The target is GpW, from Gammaproteobacteria: MAYTLEQYEALKAAIAEGALSVRFADRQVTYRSIDEMIRILRLMESDLGLNANSNGGRRFASFSKGF
The starting binder is an antibody Fv, with its heavy chain (H:) and light chain (L:) each numbered straight through from 1: VH: QVQLQESGPGLVKPSETLSLTCTVSGGSIENYFWSWVRQPPGKGLEWIGYIIYNEFRLYNPSLKSRLTISVDMSKSQFSLTLSSATAADTAVYYCARSGFGKRNGAIDYWGQGTLVTVSS VL: DIVMTQSPLSLPVTPGEPASISCRSSQSLLNSNGKTNLAWYLQKPGQSPQLLIYLVSNRASGVPDRFSGSGSGTDFTLKISRVEAEDVGVYYCMQKSPSSSTFGQGTRLEIK

Co-folded model of the target and the binder:
Amino acid sequence: MAYTLEQYEALKAAIAEGALSVRFADRQVTYRSIDEMIRILRLMESDLGLNANSNGGRRFASFSKGF
Amino acid sequence: QVQLQESGPGLVKPSETLSLTCTVSGGSIENYFWSWVRQPPGKGLEWIGYIIYNEFRLYNPSLKSRLTISVDMSKSQFSLTLSSATAADTAVYYCARSGFGKRNGAIDYWGQGTLVTVSS
Amino acid sequence: DIVMTQSPLSLPVTPGEPASISCRSSQSLLNSNGKTNLAWYLQKPGQSPQLLIYLVSNRASGVPDRFSGSGSGTDFTLKISRVEAEDVGVYYCMQKSPSSSTFGQGTRLEIK
Repeated sequence: MAYTLEQYEALKAAIAEGALSVRFADRQVTYRSIDEMIRILRLMESDLGLNANSNGGRRFASFSKGF
Repeated sequence: QVQLQESGPGLVKPSETLSLTCTVSGGSIENYFWSWVRQPPGKGLEWIGYIIYNEFRLYNPSLKSRLTISVDMSKSQFSLTLSSATAADTAVYYCARSGFGKRNGAIDYWGQGTLVTVSS
Repeated sequence: DIVMTQSPLSLPVTPGEPASISCRSSQSLLNSNGKTNLAWYLQKPGQSPQLLIYLVSNRASGVPDRFSGSGSGTDFTLKISRVEAEDVGVYYCMQKSPSSSTFGQGTRLEIK
């Protein structure tokens, strides 16, 4: 399924506001958990080519790489 | 019963990095917003930012260029660093938790707060 | 960024009398799901803040029914129908939006 930028922005906004439901056009989707919403957000980013190759992070975050 | 406890140096020299850790006990680190809020002495609350799962962050625009928030899921801890500290960063720092869904991210637990003073 | 403006900033009240606190946002807080993520917090003297009201009008667990919230769009109100001595402290409204979260300046409620 192709994702649109509008869908991506809507999901991102819902996460930021603490909601588990997102309105896409005239339909509403309710997710089981925020973990599910973040996983779908990452799929959307990959499909849309929005992933950052480098963040230039202040701390390299090596203690978090175990994912 | 969830508890949040801030820890870190109470005194920071100007231009150095302010660093704090919040330890979460009595509850899960998963599926929550983990927030930092500060309060300069005698003044109001200022939102700093939050993190979810070390995957999703939002920062106060006025602090964004100096600010890093991270989480260590295995230790049930999340942290704050604020580089290039100035006297304006002197405040009580609170860590806080918010849930998803019913309350739409309203803060339901606060730490006791820790005073950080930025002074020579 | 969304600015939250509270009034009054200082509110002396006679015990047993009503109190009302206004919070105004610089832009509408109605989100795309039809909800308004506006909360009220109370910070009693020497304590951490505590949640009173979420999503404009819902009381948090354990909050007395003398507290009520209302409003829409950009204008919001916290009311205390009958102020008690334990209500002393600083009241903050807070918005949560996709771009940021913002507190109001606070309203200090005191018994006169």
Every structure and every verdict on binding below comes from computation, not from a measurement, so whether any of these designs really binds is unknown.

Take the starting design as the reference. In the first heavy-chain CDR loop, what does changing H:phenylalanine 33 to tryptophan do?

Computed binding goes down, and the reference stays as it was. H:Phe33 lies against target Ala16 and Gly18, two of the smallest residues there are. The model can't place H:Trp33 with confidence, so its contacts are unknown. Tryptophan's extra bulk may simply be hard to fit at a spot that already holds a phenylalanine.

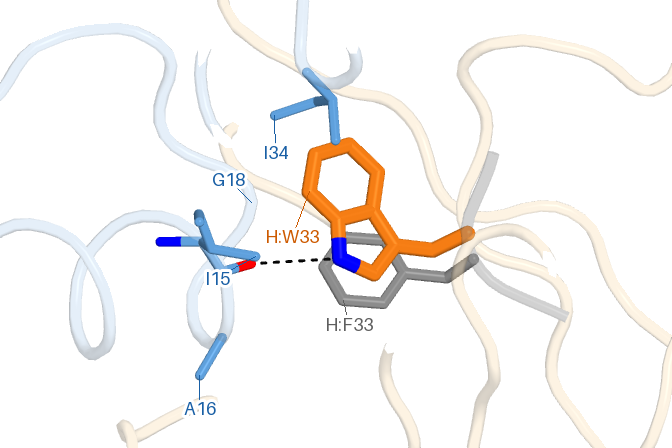
H:phenylalanine 33 to tryptophan, with the old side chain in gray, the new one in orange and target residues Ile15, Ala16, Gly18 and Ile34 in blue. Throughout, dashed lines are the polar contacts of just the one model drawn; only those that persist from model to model count as bonds in the text.

The first light-chain CDR loop carries L:Asn33. If L:asparagine 33 is changed to glycine, which has no side chain to speak of, how does the variant compare?

Predicted affinity is about level with the reference, which is kept. The asparagine side chain hydrogen-bonds to the backbone of target Ser21 and Arg23; glycine has nothing to replace those bonds and makes no lasting contact of its own. The likely reading is that the two bonds add little to predicted binding.

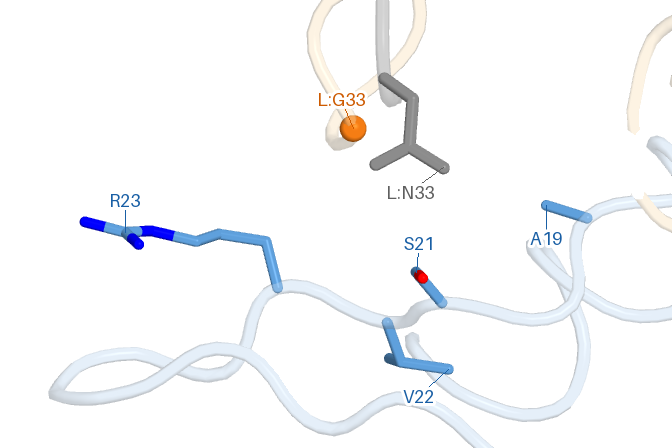
L:asparagine 33 to glycine, drawn with target residues Ala19, Ser21, Val22 and Arg23.

In the second heavy-chain CDR loop, suppose H:glutamate 55 becomes proline. Is a charged side chain missed here?

Computed binding hardly moves, and the change isn't carried forward. H:Glu55 forms a salt bridge with target Arg42, packs against target Ile38, and hydrogen-bonds to Arg42 through its own backbone. Only the backbone bond survives in H:Pro55. Nearby, H:Tyr53 loses its packing on target Asp35, while H:Asn31 gains a side-chain hydrogen bond to the backbone of Asp35, and H:Asn54 both hydrogen-bonds to Asp35 and packs on Ile38. These new contacts may offset the lost ones.

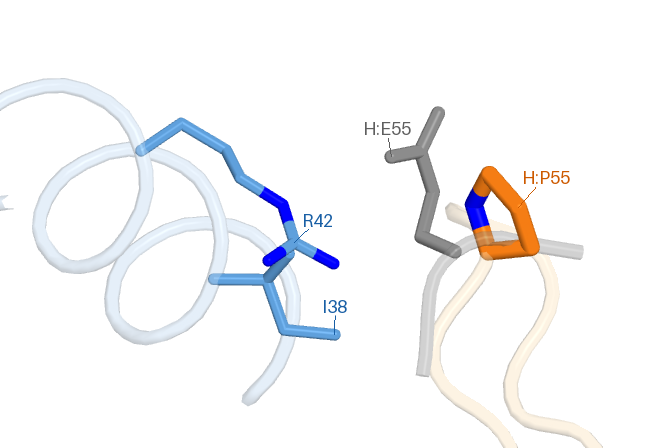
H:glutamate 55 to proline, drawn with target residues Ile38 and Arg42.

H:Ile52 is in the same loop. What follows from changing H:isoleucine 52 to proline?

The change is predicted to diminish binding, so the reference stands. Isoleucine packs on target Ile34 and Ile38, greasy against greasy. No reliable position emerges for the proline, but it is the smaller side chain and probably covers less of that hydrophobic surface.

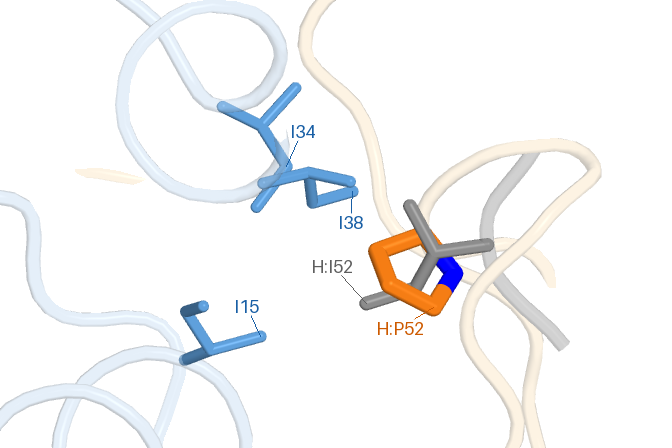
H:isoleucine 52 to proline, drawn with target residues Ile15, Ile34 and Ile38.

One position along, H:tyrosine 53 is changed to aspartate. What does a negative charge do here?

The predicted effect is close to nil, and the reference is unchanged. H:Tyr53 packs on target Asp35; H:Asp53 sits near that same residue with a matching negative charge, and H:Glu30 now does too. H:Tyr50 also loses its side-chain hydrogen bond to the backbone of target Ala16, and H:Ile52 its packing on Ile38. All of this looks unfavorable, so the contacts don't explain why the prediction holds level.

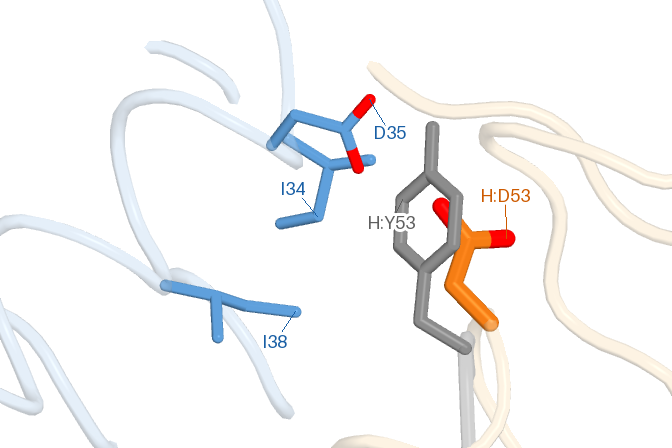
H:tyrosine 53 to aspartate, drawn with target residues Ile34, Asp35 and Ile38.

Now the third heavy-chain CDR loop: H:phenylalanine 100 is changed to serine. Can a small polar residue serve there?

Predicted affinity is lower, and the variant is set aside. The phenylalanine packs on target Gly18, Leu20 and Ile34. Serine's position is uncertain in the model, but it has no ring and little greasy surface to offer Leu20 and Ile34, which probably accounts for the loss.

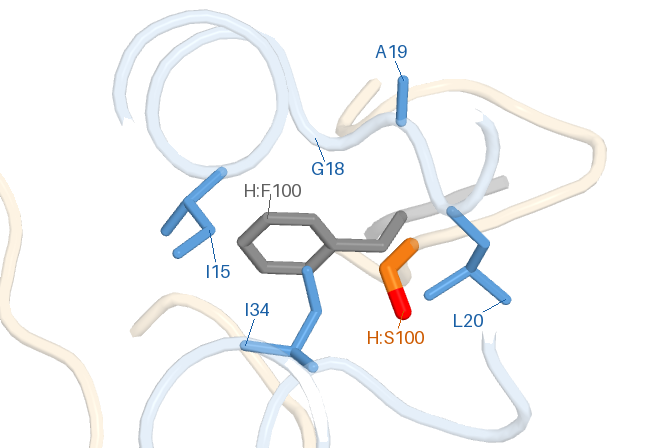
H:phenylalanine 100 to serine, drawn with target residues Ile15, Gly18, Ala19, Leu20 and Ile34.

Back in the second loop, H:phenylalanine 56 is changed to aspartate, with target Lys12 close by. How does this variant fare?

Computed binding goes down, and the reference holds. H:Phe56 packs on Lys12, Ile15, Ala16 and Leu41 of the target. Aspartate can't be placed with confidence, so any pairing with Lys12 remains unseen. A charged side chain is a poor match for the largely hydrophobic neighbors, a plausible cause of the drop.

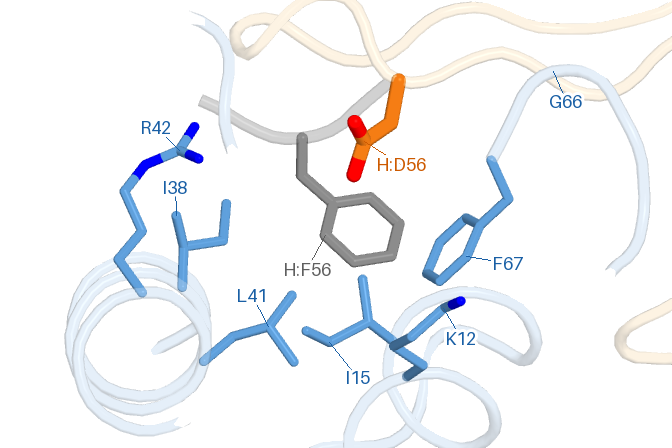
H:phenylalanine 56 to aspartate, drawn with target residues Lys12, Ile15, Ile38, Leu41, Arg42, Gly66 and Phe67.

In the third heavy loop, what if H:asparagine 104 is trimmed to glycine?

The change is predicted to weaken binding, and it is not kept. The asparagine packs on target Ala19, whereas glycine only grazes target Glu17. H:Glu55 also loses its packing on Ile38, though the backbone of H:Arg57 picks up a hydrogen bond to target Asn55. Removing the side chain removes its contact surface, which may be the main cost.

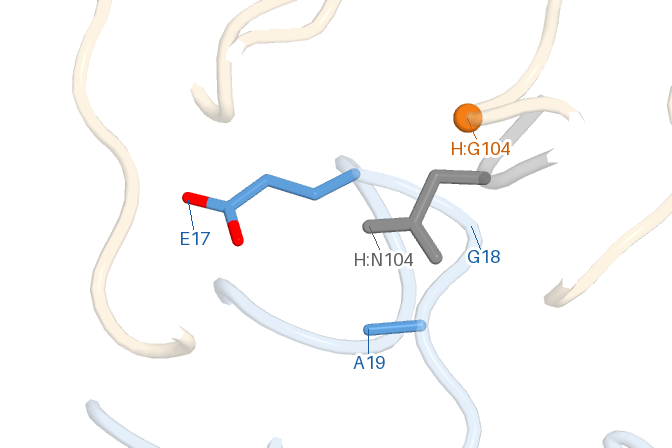
H:asparagine 104 to glycine, drawn with target residues Glu17, Gly18 and Ala19.

H:Gly101 has no side chain beyond a hydrogen. What happens when H:glycine 101 is changed to isoleucine?

The predicted effect is negative, and the reference remains. Glycine's backbone hydrogen-bonds to the backbone of target Gly18, a close approach of the two chains. The model gives no trustworthy placement for isoleucine, but a bulky side chain at such a tight spot could well crowd the target.

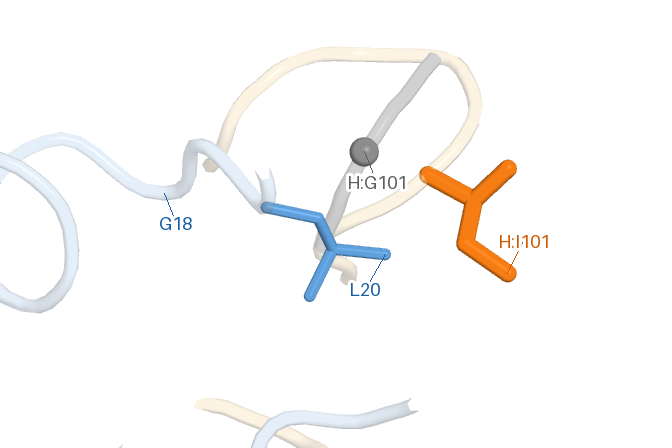
H:glycine 101 to isoleucine, drawn with target residues Gly18 and Leu20.

Return to H:Glu55, this time changing H:glutamate 55 to tyrosine. Does an aromatic residue do any better or worse than the charge?

Computed binding goes up, and this variant becomes the new reference. The salt bridge and backbone hydrogen bond to Arg42 are gone, but H:Tyr55 packs on both Ile38 and Arg42 and hydrogen-bonds to target Glu45. H:Phe56 gains packing on Ile38 as H:Ile52 loses it. Tyrosine probably suits this mixed patch because it pairs a broad ring with a polar group.

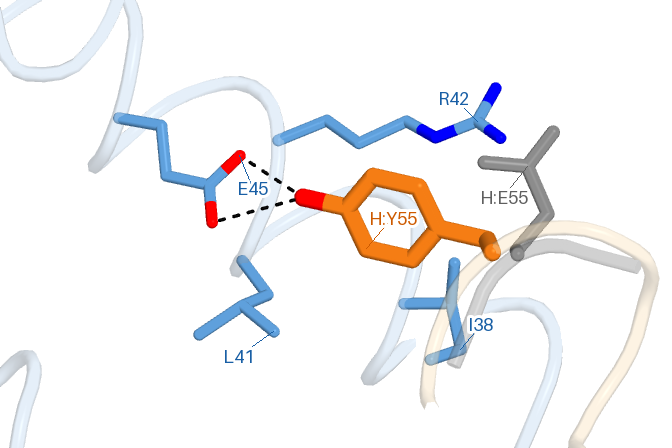
H:glutamate 55 to tyrosine, drawn with target residues Ile38, Leu41, Arg42 and Glu45.

With H:Tyr55 in place, H:phenylalanine 56 is changed to proline. Does an uncharged replacement work?

Predicted affinity is lower, and the reference is retained. The phenylalanine now packs on Lys12, Ile15, Ala16, Ile38 and Leu41; proline keeps no steady contact with any of them. H:Tyr53 loses its packing on Asp35, and H:Tyr55 its hydrogen bond to Glu45. The missing aromatic surface is the likeliest cause, and it would fit the aspartate result as well.

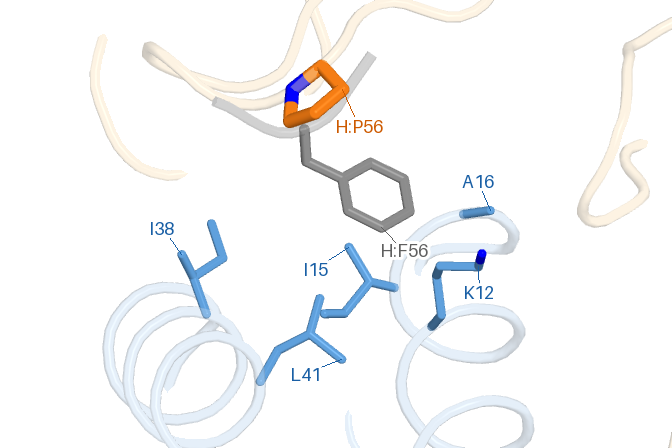
H:phenylalanine 56 to proline, drawn with target residues Lys12, Ile15, Ala16, Ile38 and Leu41.

On the light chain, L:asparagine 33 is now changed to tryptophan, the opposite extreme from glycine. What does size bring?

No real difference: computed binding stays about where it was, and so does the reference. The side-chain hydrogen bonds to the backbone of Ser21 and Arg23 give way to packing on Ser21, Arg23 and target Gln28. These surroundings are mostly polar, so a large greasy ring may have little to gain from them.

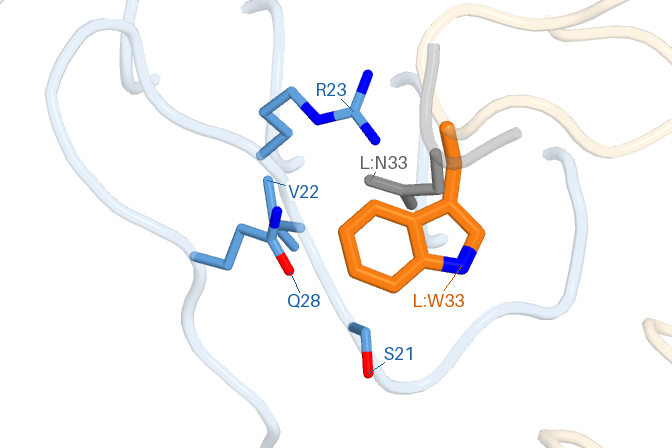
L:asparagine 33 to tryptophan, drawn with target residues Ser21, Val22, Arg23 and Gln28.

H:Tyr53 now both packs on Asp35 and hydrogen-bonds to it. What is the result of changing H:tyrosine 53 to asparagine?

The change is predicted to boost binding, and it is carried forward. H:Asn53 gives up both contacts with Asp35 and packs on Ile38 instead. H:Ile52 regains Ile38, while H:Phe56 loses it and H:Asn104 loses Ala19. With gains and losses this mixed, the contacts don't clearly explain the improvement, though they suggest that tyrosine's hold on Asp35 is not essential.

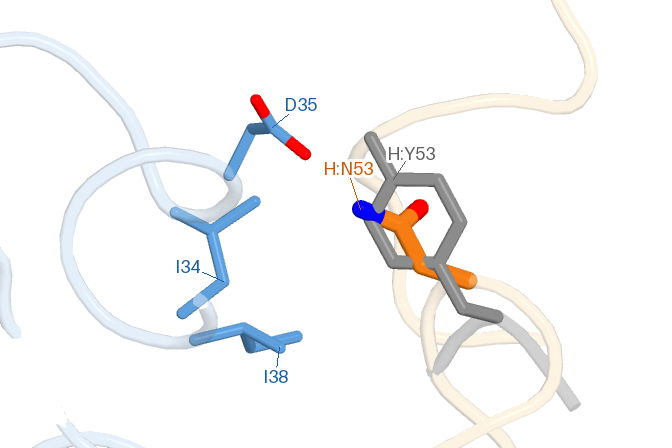
H:tyrosine 53 to asparagine, drawn with target residues Ile34, Asp35 and Ile38.

On this new reference, H:isoleucine 52 is changed to serine. How much rides on the side chain?

A great deal: computed binding falls sharply, and the reference is kept. Isoleucine packs on Ile38, while serine merely brushes Ile34 and Ile38. H:Tyr50 regains its side-chain hydrogen bond to the backbone of Ala16, evidently without making up the difference. A small polar group probably offers these isoleucines too little hydrophobic surface, in keeping with the proline result.

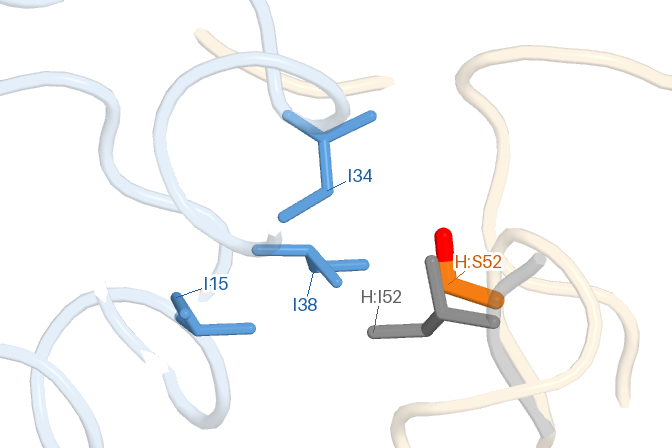
H:isoleucine 52 to serine, drawn with target residues Ile15, Ile34 and Ile38.

In the third light-chain CDR loop, L:serine 97 is changed to leucine. Does added grease help?

The predicted effect is negative, and the change is dropped. The serine makes only glancing contact with Ala16, and leucine finds no lasting contact at all, even as H:Asn104 recovers its packing on Ala19. So little changes at the interface that the contacts don't account for the loss.

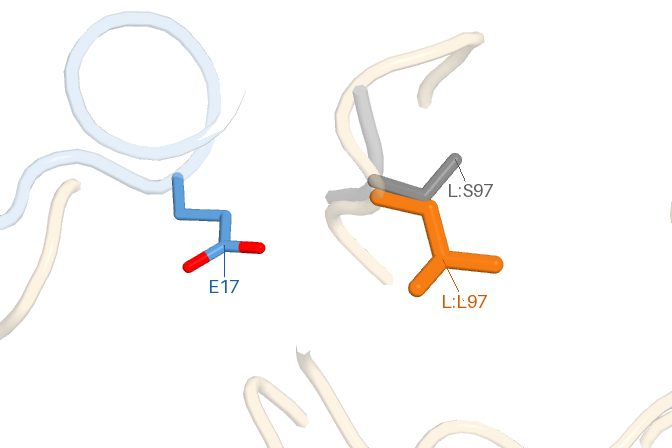
L:serine 97 to leucine, drawn with target residue Glu17.

Finally, H:phenylalanine 100 is changed to tryptophan, a larger aromatic. Is there room for it?

Predicted affinity is higher, and this variant becomes the reference. Phenylalanine packs on Ile15, Gly18, Leu20 and Ile34; tryptophan keeps all four, adds Ala19, and makes a side-chain hydrogen bond to the backbone of Ile15. H:Tyr55 gains packing on Leu41 and Glu45, and H:Asn104 a side-chain hydrogen bond to the backbone of Glu17, while H:Ile52 loses Ile38 and H:Phe56 loses Leu41. A larger ring that can also hydrogen-bond is a reasonable explanation.

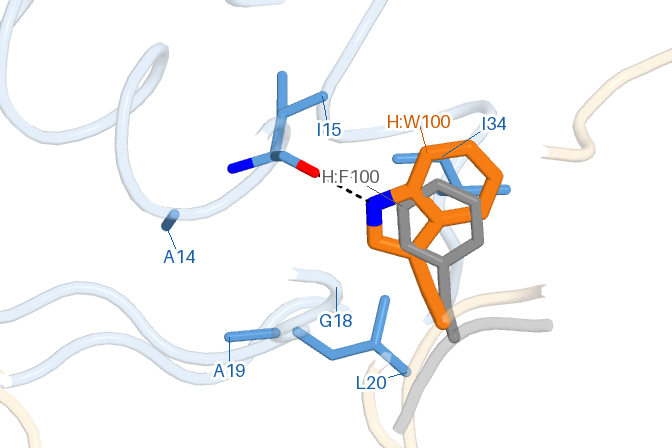
H:phenylalanine 100 to tryptophan, drawn with target residues Ala14, Ile15, Gly18, Ala19, Leu20 and Ile34.

The overall best design therefore carries H:Tyr55, H:Asn53 and H:Trp100. Its predicted gain over the start is large, though its modelled interface earns only moderate confidence: VH: QVQLQESGPGLVKPSETLSLTCTVSGGSIENYFWSWVRQPPGKGLEWIGYIINNYFRLYNPSLKSRLTISVDMSKSQFSLTLSSATAADTAVYYCARSGWGKRNGAIDYWGQGTLVTVSS VL: DIVMTQSPLSLPVTPGEPASISCRSSQSLLNSNGKTNLAWYLQKPGQSPQLLIYLVSNRASGVPDRFSGSGSGTDFTLKISRVEAEDVGVYYCMQKSPSSSTFGQGTRLEIK

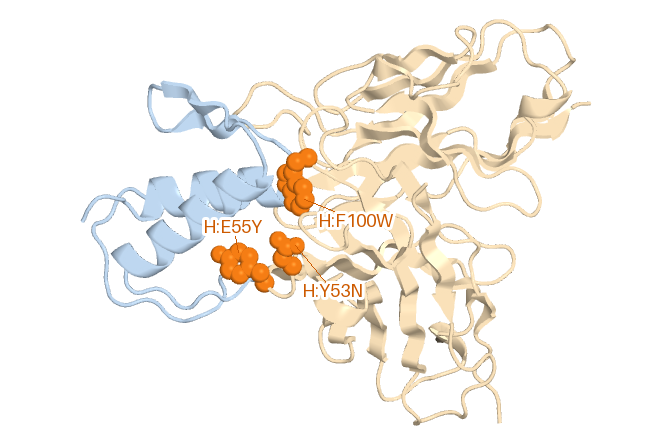
The whole final complex, with the target in pale blue, the binder in pale orange and the side chains that differ from the start as orange spheres.

What does GpW want from a binder, then? The predictions favor a heavy chain that brings aromatic and greasy side chains to the target's hydrophobic patches. Position H:100 calls for a large aromatic, with tryptophan ahead of phenylalanine and serine behind both. H:56 favors phenylalanine over aspartate or proline, and H:52 favors isoleucine over proline or serine, although H:Ile52 has no listed contact in the final model. At H:55, tyrosine does better than glutamate or proline, reaching both greasy and polar neighbors. Bigger isn't always better: H:33 favors phenylalanine over tryptophan, and H:101 glycine over isoleucine. H:104 needs more than glycine, and asparagine serves. H:53 favors asparagine and L:97 serine, for reasons the contacts leave open. L:33 tolerates glycine, asparagine or tryptophan. Other light-chain residues, such as L:Asn31 and L:Lys96, contact Glu17 in the model, but no change tests their worth. Above all, the predictions advise against small, polar or charged replacements where the binder meets Ile15, Leu20, Ile34 and Ile38, and against added bulk beside Gly18.